# Shaping a nanobody against a cyanobacterial PsbP domain

Our target was a PsbP C-terminal domain-containing protein from Microcoleus sp. FACHB-831: MAIMGVIAIAGVTPAVQATDANRGKVIEKLARAANPNLSTYQNAAFKLSIQYPRTWRKQEQITGLLVMFLSPKESNADKFQENLNILVRPLARPATLAEATKLGTQQMKEMLSDFKLISSKTTTLGNSPANQIVFTGKQGKFNLKWMQTYTIKNKKIYVLTYTAEVGKYSTFLGTIQKTLNSFRLN

Our starting binder was this nanobody, numbered sequentially rather than by an antibody scheme: QVQLQESGGGLVQAGGSLKLSCTASGLKIRLYTLGWFRQIARKKREFVASIMNPLIAPNYLDSVKGRFIISRDDAKNTLYLQMNSLKPEDTAVYYCAAFSRGKPTITDDSSGYWGQGTQVTVSS

A model of the two together, with the target as the first chain:
């Protein structure tokens, strides 16, 4: 299995999932009633929640990531699983979304073979202002497309990254958008 | 060819200070997440500190927080670790490492470069 798009520092303390039992249970119950094909991930330490497709696999013990959701394997020849991951990092100083976008885009341009920025726009994430970038590039034998949506709140940056092979990107985009729309940051 | 070379290790009394350096060649550290790790003999290598781009706060092993300071000088292509209030349990071989964020795999060996290490010995 290939897990693409984010490389984190080995040895960071993994996020330990904890629940706000009262708040989390009410939110999960309402979500299940409205969308029976979705599961809920909650993280009390970072006060966030998100809904993801019930058929996707959740992984939490990945160095540097809070959590990753992996698409179902489509065949035995499928060498890449599309995924959505969440990265949360404290900021060293106050920063704007424009600064984060400029720095992040420049870093990707310098790191990826055949980097191409497809779009960059403002949006919302968890009712906070957010930026979203879409870009492509080559890594090894894979031609990949990423959509990164990120917001700054509580002196932290929250980055949600959808990674797919180019030919599969549109397959899960509608599902990913529903998942992004369910993100809550308290 | 990529090389990371640590320096600045040595023998120091408890309570003393050392500053480690890691100079890179064959890559621009500006493009990498950088870290310090340490290994006590016959034990697993453990995380000490990391630094990403200038917007992201450095991360530290809890037992070194407040005593160690990671920093970088992208113009000199050099990573630093200022180690203060050293204790005998800080005795280890210290390694620097560089990790790319854009690689298609997440295995540490396939996405990271490592130095050869520098010995730090803290006497009681």
């Amino acid at each position: 299995m290939a897990i693409m798009g984010v490389i984190a520092i080995a040895g960071v303390t993994p996020a330990v999932q904890a629940t706000d039992a009262n708040r989390g249970k009410v939110i999960e119950k309402l979500a299940r009633a409205a969308n029976p094909n979705l599961s809920t991930y909650q993280n009390a330490a970072f006060k966030l929640s998100i809904q993801y497709p019930r058929t996707w696999r959740k992984q939490e013990q990945i160095t540097g990531l809070l959590v990753m959701f992996l698409s179902p394997k489509e065949s035995n020849a499928d060498k890449f699983q599309e995924n959505l991951n969440i990265l949360v990092r404290p900021l060293a100083r106050p920063a704007t979304l424009a600064e984060a976008t400029k720095l992040g885009t420049q870093q990707m341009k310098e790191m990826l073979s055949d980097f191409k920025l497809i779009s960059s726009k403002t949006t919302t994430l968890g009712n906070s202002p957010a930026n979203q970038i879409v870009f492509t590039g080559k890594q090894g034998k894979f031609n990949l497309k990423w959509m990164q949506t990120y917001t700054i709140k509580n002196k932290k940056i929250y980055v949600l990254t959808y990674t797919a092979e180019v030919g599969k990107y549109s397959t899960f985009l509608g599902t990913i958008q529903k998942t992004l729309n369910s993100f809550r940051l308290n | 060819q990529v090389q990371l070379q640590e320096s600045g290790g040595g023998l120091v009394q408890a309570g003393g200070s050392l500053k480690l350096s890691c100079t890179a060649s064959g890559l621009k550290i500006r493009l990498y997440t950088l870290g310090w790790f340490r290994q006590i003999a016959r034990k697993k290598r453990e995380f000490v500190a990391s630094i990403m781009n200038p917007l992201i706060a450095p991360n530290y092993l809890d037992s070194v927080k407040g005593r160690f300071i990671i920093s970088r000088d992208d113009a000199k292509n050099t990573l630093y670790l200022q180690m203060n209030s050293l204790k005998p349990e800080d005795t280890a071989v210290y390694y620097c490492a560089a990790f790319s964020r854009g690689k298609p795999t997440i295995t540490d060996d396939s996405s990271g470069y490592w130095g050869q290490g520098t010995q730090v010995t803290v006497s009681s």

Let us begin with the site. The binder's CDR2 loop made backbone hydrogen bonds with target P90 and A92 and leaned on a helix at target A100 and L103. Farther along that helix, CDR1 met target E110 and CDR3 met target M111.

All structures and binding effects here were predicted by a model, not measured in an experiment. At each step, a script changed the best design so far, which I will call the template. Changed positions always belong to the binder.

## CDR2 and the tip of CDR3

Step 1 changed L to D at position 55 and G to Q at 102. L55 had nestled against target A95, A100 and L103, while G102 grazed target M111 and Q139. The verdict: probably a far worse binder. No reliable pose emerged, perhaps because a charge suited that nonpolar patch poorly.

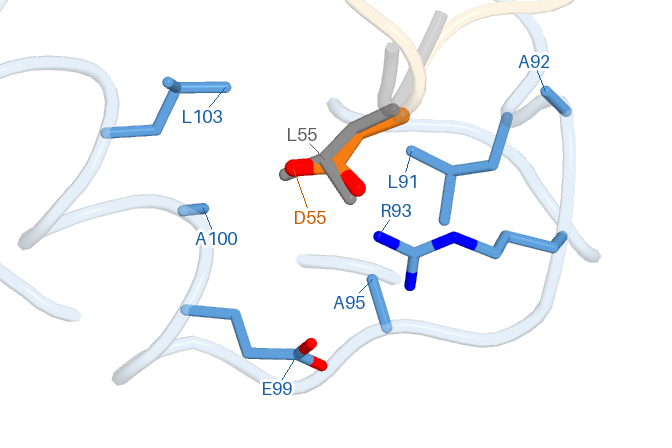
L to D at position 55, overlaid on the earlier pose near target A100 and L103, with the old side chain gray, the new one orange and the target blue. Each close-up shows one of several predicted models, with close polar atoms joined by dashes; some don't hold up in repeat predictions, and the text doesn't count them.

Step 2 changed P to E at position 54 and P to L at 104, where the prolines had touched target L103 and M4, respectively. Given these changes, the variant was expected to surpass the template in binding, and it replaced it. The binder shifted, with E54 still on target L103 and L104 on target I7 and L65. That nonpolar packing may have helped.

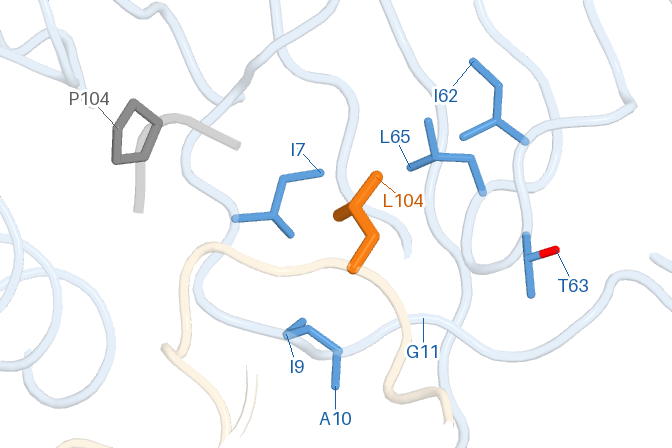
P to L at position 104 near target I7 and L65, with the old binder overlaid on the new pose.

Step 3 changed L to S at position 55 and N to P at 59. L55 had lain against target L91, A100 and L103, while N59 had no lasting partner. For this variant, binding probably deteriorated sharply. The binder could not be placed with confidence. Serine may have underfilled the patch, or proline distorted the backbone.

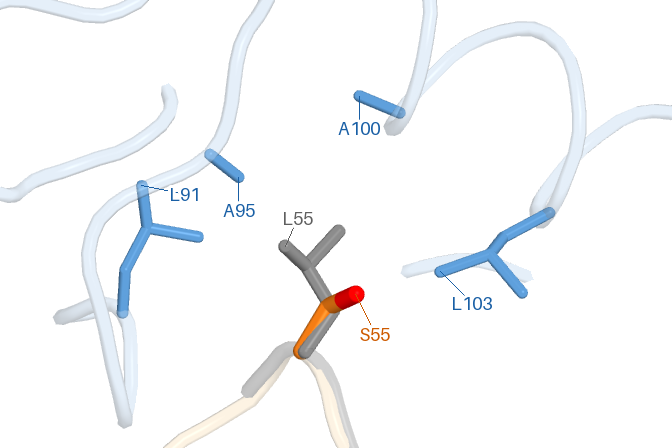
L to S at position 55, beside target L91, A100 and L103.

Step 4 changed N to S at position 53 and R to S at 101. N53 had brushed target A8, L103 and Q107, and R101 had rested on target M111. On this prediction, the pair would leave binding about the same, so the template stayed. S53 made no steady contact, while S101 still met target M111, suggesting that arginine's charge was dispensable here.

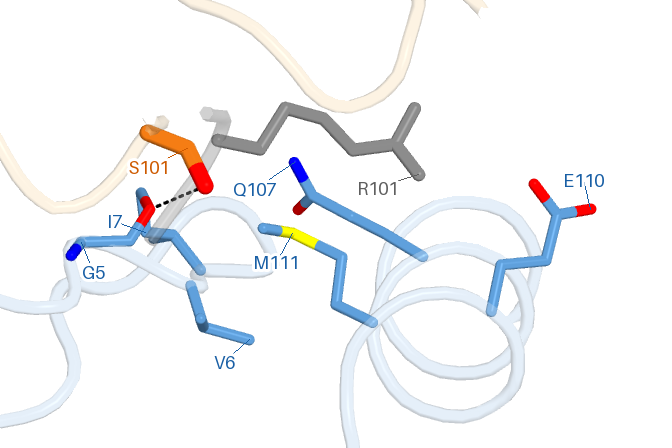
R to S at position 101, near target Q107 and M111.

Step 5 changed L to V at position 31 and L to R at 104. L31 had touched target E110, and L104 target I7 and L65. With both applied, binding was presumably reduced. V31 kept its partner, but R104 only skimmed target T63 and G64, and binder R101 left target M111. Lost nonpolar packing was a plausible cause.

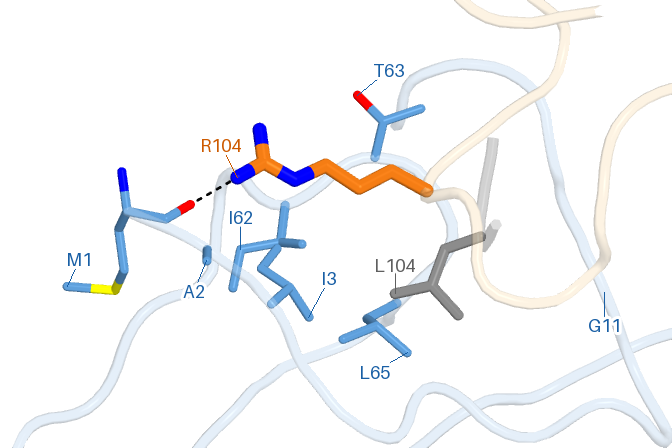
L to R at position 104, near target I62, T63 and L65.

Step 6 changed N to Q at position 53, barely engaged until then, and L to F at 104, the partner of target I7 and L65. My reading: probably a worse binder. The pose moved, Q53 met target A2, and F104 found no stable partner. Hydrophobicity alone was apparently not enough at 104.

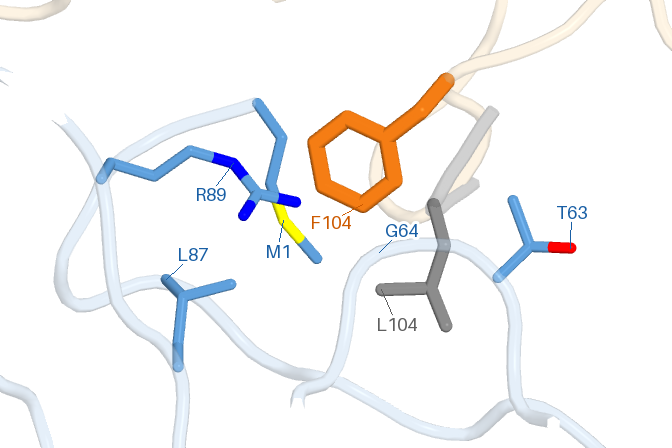
L to F at position 104 near target T63 and G64, with the old binder overlaid on the new pose.

## Around target E110 and M111

Step 7 changed L to I at position 31 and G to L at 102. L31 had rested on target E110, while G102 scarcely reached target G5 and M111. Given this pair, the variant was expected to bind better, and it became the template. In an adjusted pose, I31 added target M111, L102 covered target M111 and L112, and binder I106 reached target I62. Both new side chains plausibly helped bury the helix's greasy end.

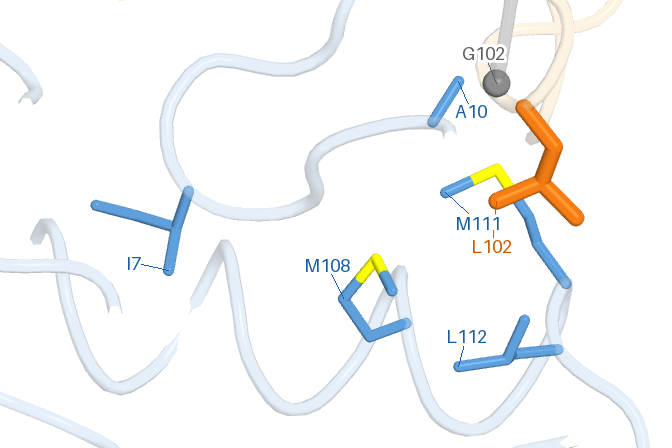
G to L at position 102, beside target M111 and L112.

Step 8 changed S to Q at position 100, which had no steady contact, and L to P at 102, which had covered target M111 and L112. For this variant, binding probably deteriorated. Q100 stayed unengaged, P102 met target V12 instead, and binder R101 lost a hydrogen bond to target Q107. Proline likely could not replace leucine's reach.

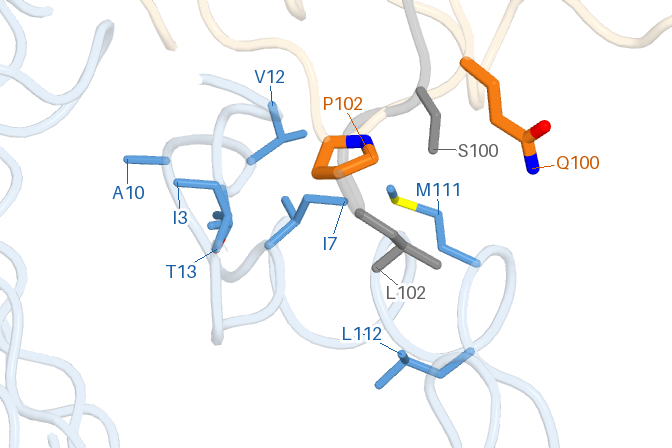
L to P at position 102 and S to Q at 100, with target V12, M111 and L112.

Step 9 changed F to Y at position 99, which had no regular partner, and L to H at 102, again removing the leucine from target M111 and L112. On this prediction, the changes would make binding weaker. Y99 gained nothing, and H102 merely grazed target G5, M111 and Q139. A polar ring seemed a poor match for that patch.

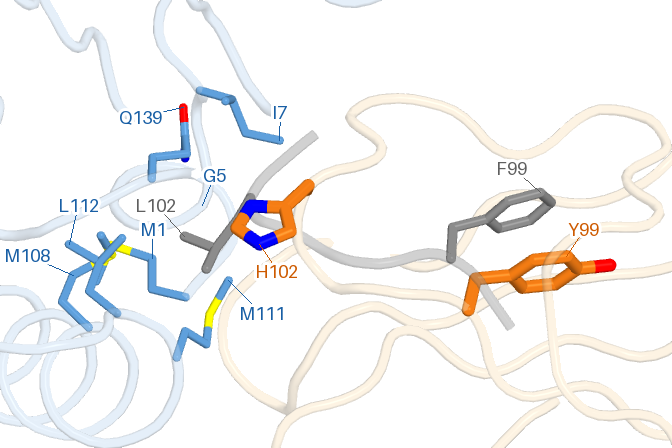
L to H at position 102 and F to Y at 99, with target M111, L112 and Q139.

Step 10 changed S to F at position 50 and R to K at 101. S50 had been unengaged, while R101 touched target M111 and hydrogen-bonded to target Q107. With these applied, binding was presumably reduced. F50 reached target T13, P14 and R89, and K101 touched target G11 and M111 without that hydrogen bond. Either the missing bond or displacement by the bulky ring could have been responsible.

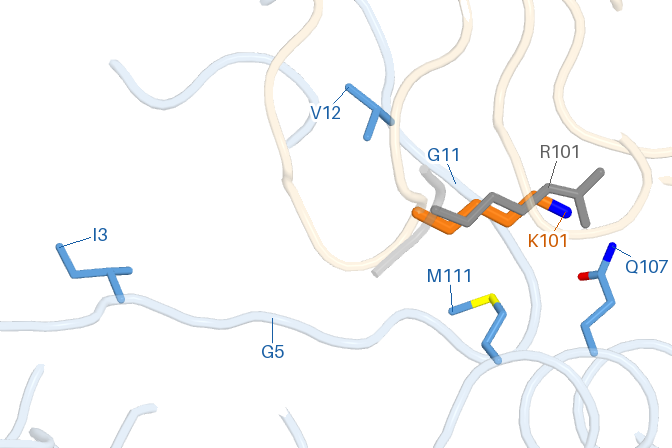
R to K at position 101, near target G11, Q107 and M111.

## The target's strand edge and neighboring helix

Step 11 changed A to P at position 57 and L to G at 104. A57 had made a backbone hydrogen bond with target P90, and L104 by now only brushed target I3 and M4. The assessment: probably a much worse binder. P57 touched target P90 through A92 without that bond, G104 skimmed target V12 through P14, and binder L55 left target L91 and A100. Proline lacks a backbone NH, which likely undermined the pairing.

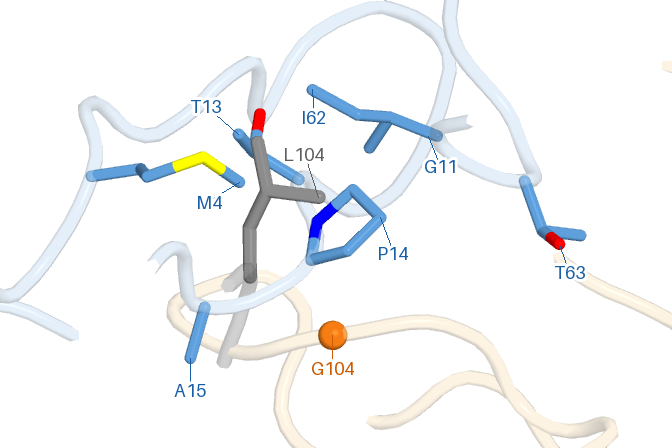
L to G at position 104, near target M4, T13 and P14.

Step 12 changed R to S at position 30 and I to T at 31. R30 had formed a salt bridge with target E110, and I31 had touched target E110 and M111. Given these changes, the variant was expected to fall short of the template. T31 kept both partners, but S30 hardly reached target Q107 and E110. Losing the charge pair probably mattered, as may threonine's polarity.

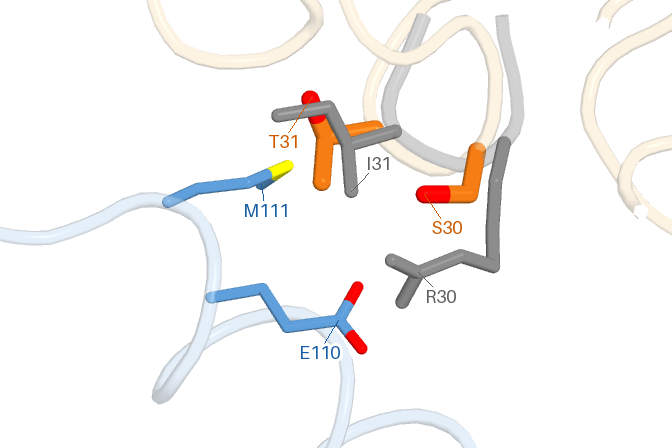
I to T at position 31 and R to S at 30, beside target E110 and M111.

Step 13 changed L to Y at position 55 and L to I at 102. L55 had contacted target L91, A100 and L103, and L102 target M111 and L112. For this variant, binding probably deteriorated greatly. I102 kept its partners and added target Q139, whereas Y55 traded target L91 and A100 for R93. I suspect the ring was too large for leucine's niche.

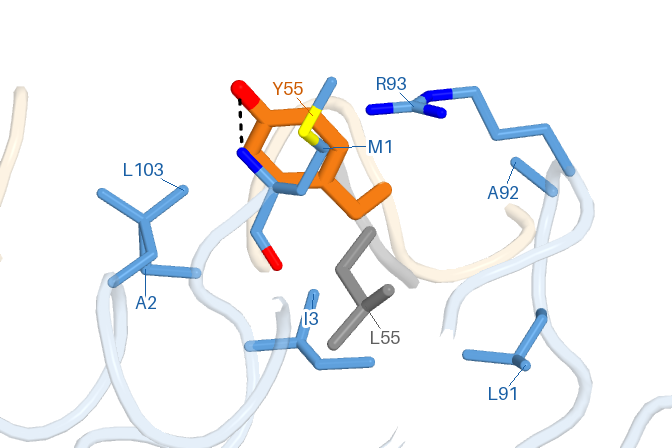
L to Y at position 55, near target L91, R93 and L103.

## CDR3 and CDR2 across the site

Step 14 changed S to P at position 100 and K to R at 103, neither of which had steadily touched the target. On this prediction, the pair would weaken binding. Neither new residue engaged, and as the pose moved, binder L102 lost target L112 and binder I106 lost target I62. Proline may have bent CDR3 unfavorably.

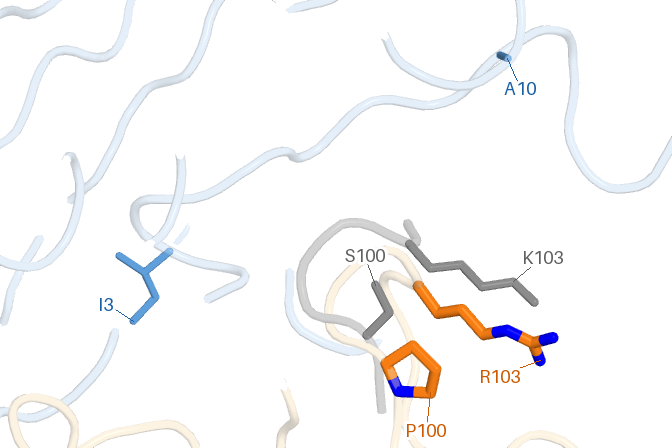
K to R at position 103 and S to P at 100, with target I3 and A10.

Step 15 changed M to E at position 52, also without a steady partner, and again K to R at 103. With these applied, binding was presumably enhanced, and this became the template. E52 formed a salt bridge with target R89. R103 made a backbone-to-backbone hydrogen bond with target A8 and also bonded to the backbone of target T63. The new charge pair plausibly helped, while arginine's value seemed to depend on context.

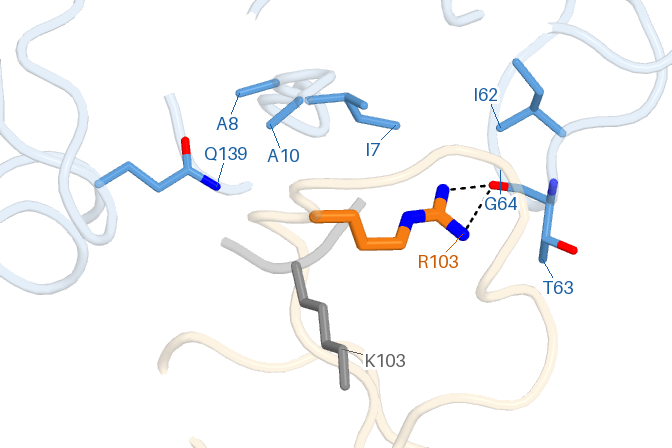
K to R at position 103, near target A8 and T63.

Step 16 changed L to Y at position 55 and L to V at 102. L55 had sat against target L91 and A100, and L102 against target M111 and L112. The call: probably a far worse binder. Y55 kept its backbone bond but lay on target R93, A95 and L103, while V102 moved to target Q139. Both nonpolar anchors appeared to have been dislodged.

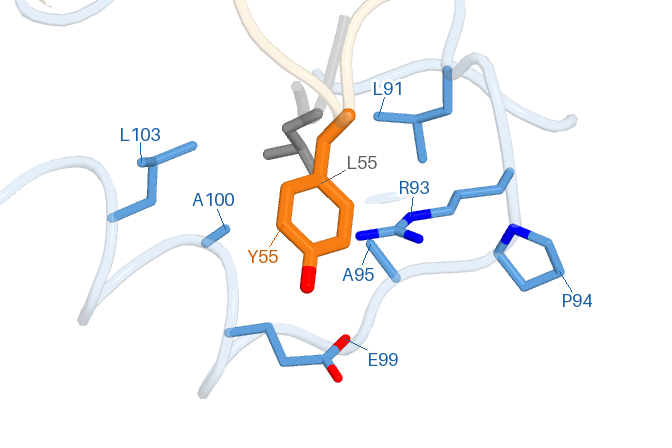
L to Y at position 55, among target L91, R93, A95 and A100.

Step 17 changed A to V at position 57, which had paired with target P90, and L to R at 104, which now rested on target Q139. Given this pair, the variant was expected to fall far short of the template. V57 kept the backbone bond and added target L91 and A92, but binder L55 lost target L91, and R104 made only glancing contacts. Valine may have crowded its neighbor, though arginine could share the blame.

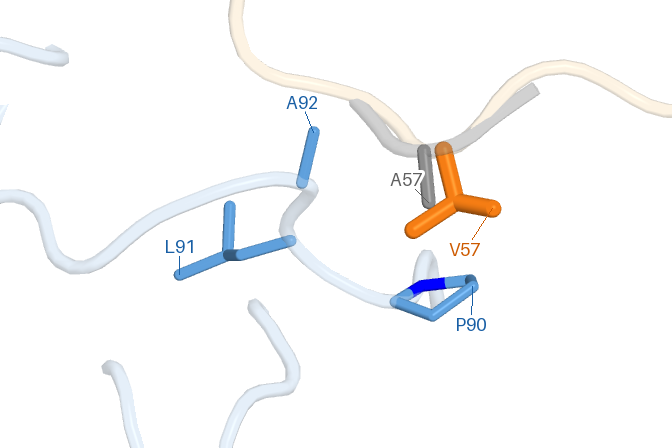
A to V at position 57, beside target P90, L91 and A92.

## The whole interface

The best design came from step 15, carried the changes of steps 2 and 7 as well, and was predicted to bind far better than the start: QVQLQESGGGLVQAGGSLKLSCTASGLKIRIYTLGWFRQIARKKREFVASIENELIAPNYLDSVKGRFIISRDDAKNTLYLQMNSLKPEDTAVYYCAAFSRLRLTITDDSSGYWGQGTQVTVSS

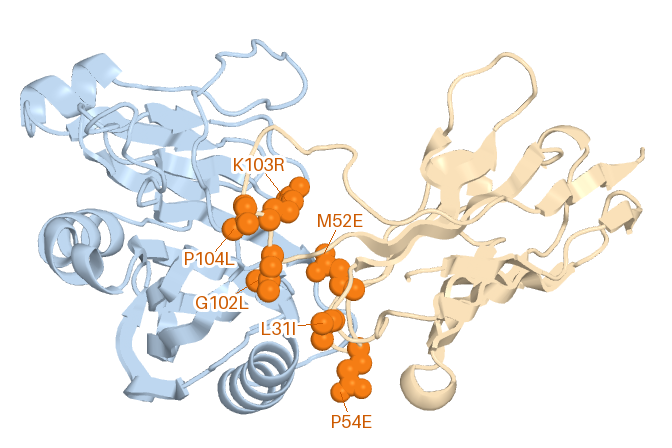
The final complex, with the target pale blue, the binder pale orange and side chains that differ from the start as orange spheres.

So what did this target want? The predictions favored a CDR2 backbone paired with target P90 and A92, with a small alanine at binder position 57 and a leucine at 55 against target L91 and A100. They favored a second aliphatic anchor, binder I31 and L102, around target M111 and L112. They also favored complementary charges, binder R30 for target E110 and binder E52 for target R89, supported by hydrogen bonds from binder N53 and R103. Leucine was preferred at 104, although its partners varied.

Because changes came in pairs, individual blame remained an inference. Still, the predictions argued against polar or aromatic residues at 55, larger residues at 57, proline or polar residues at 102, and arginine at 104. Every one of the largest predicted losses included a change at binder position 55 or 57.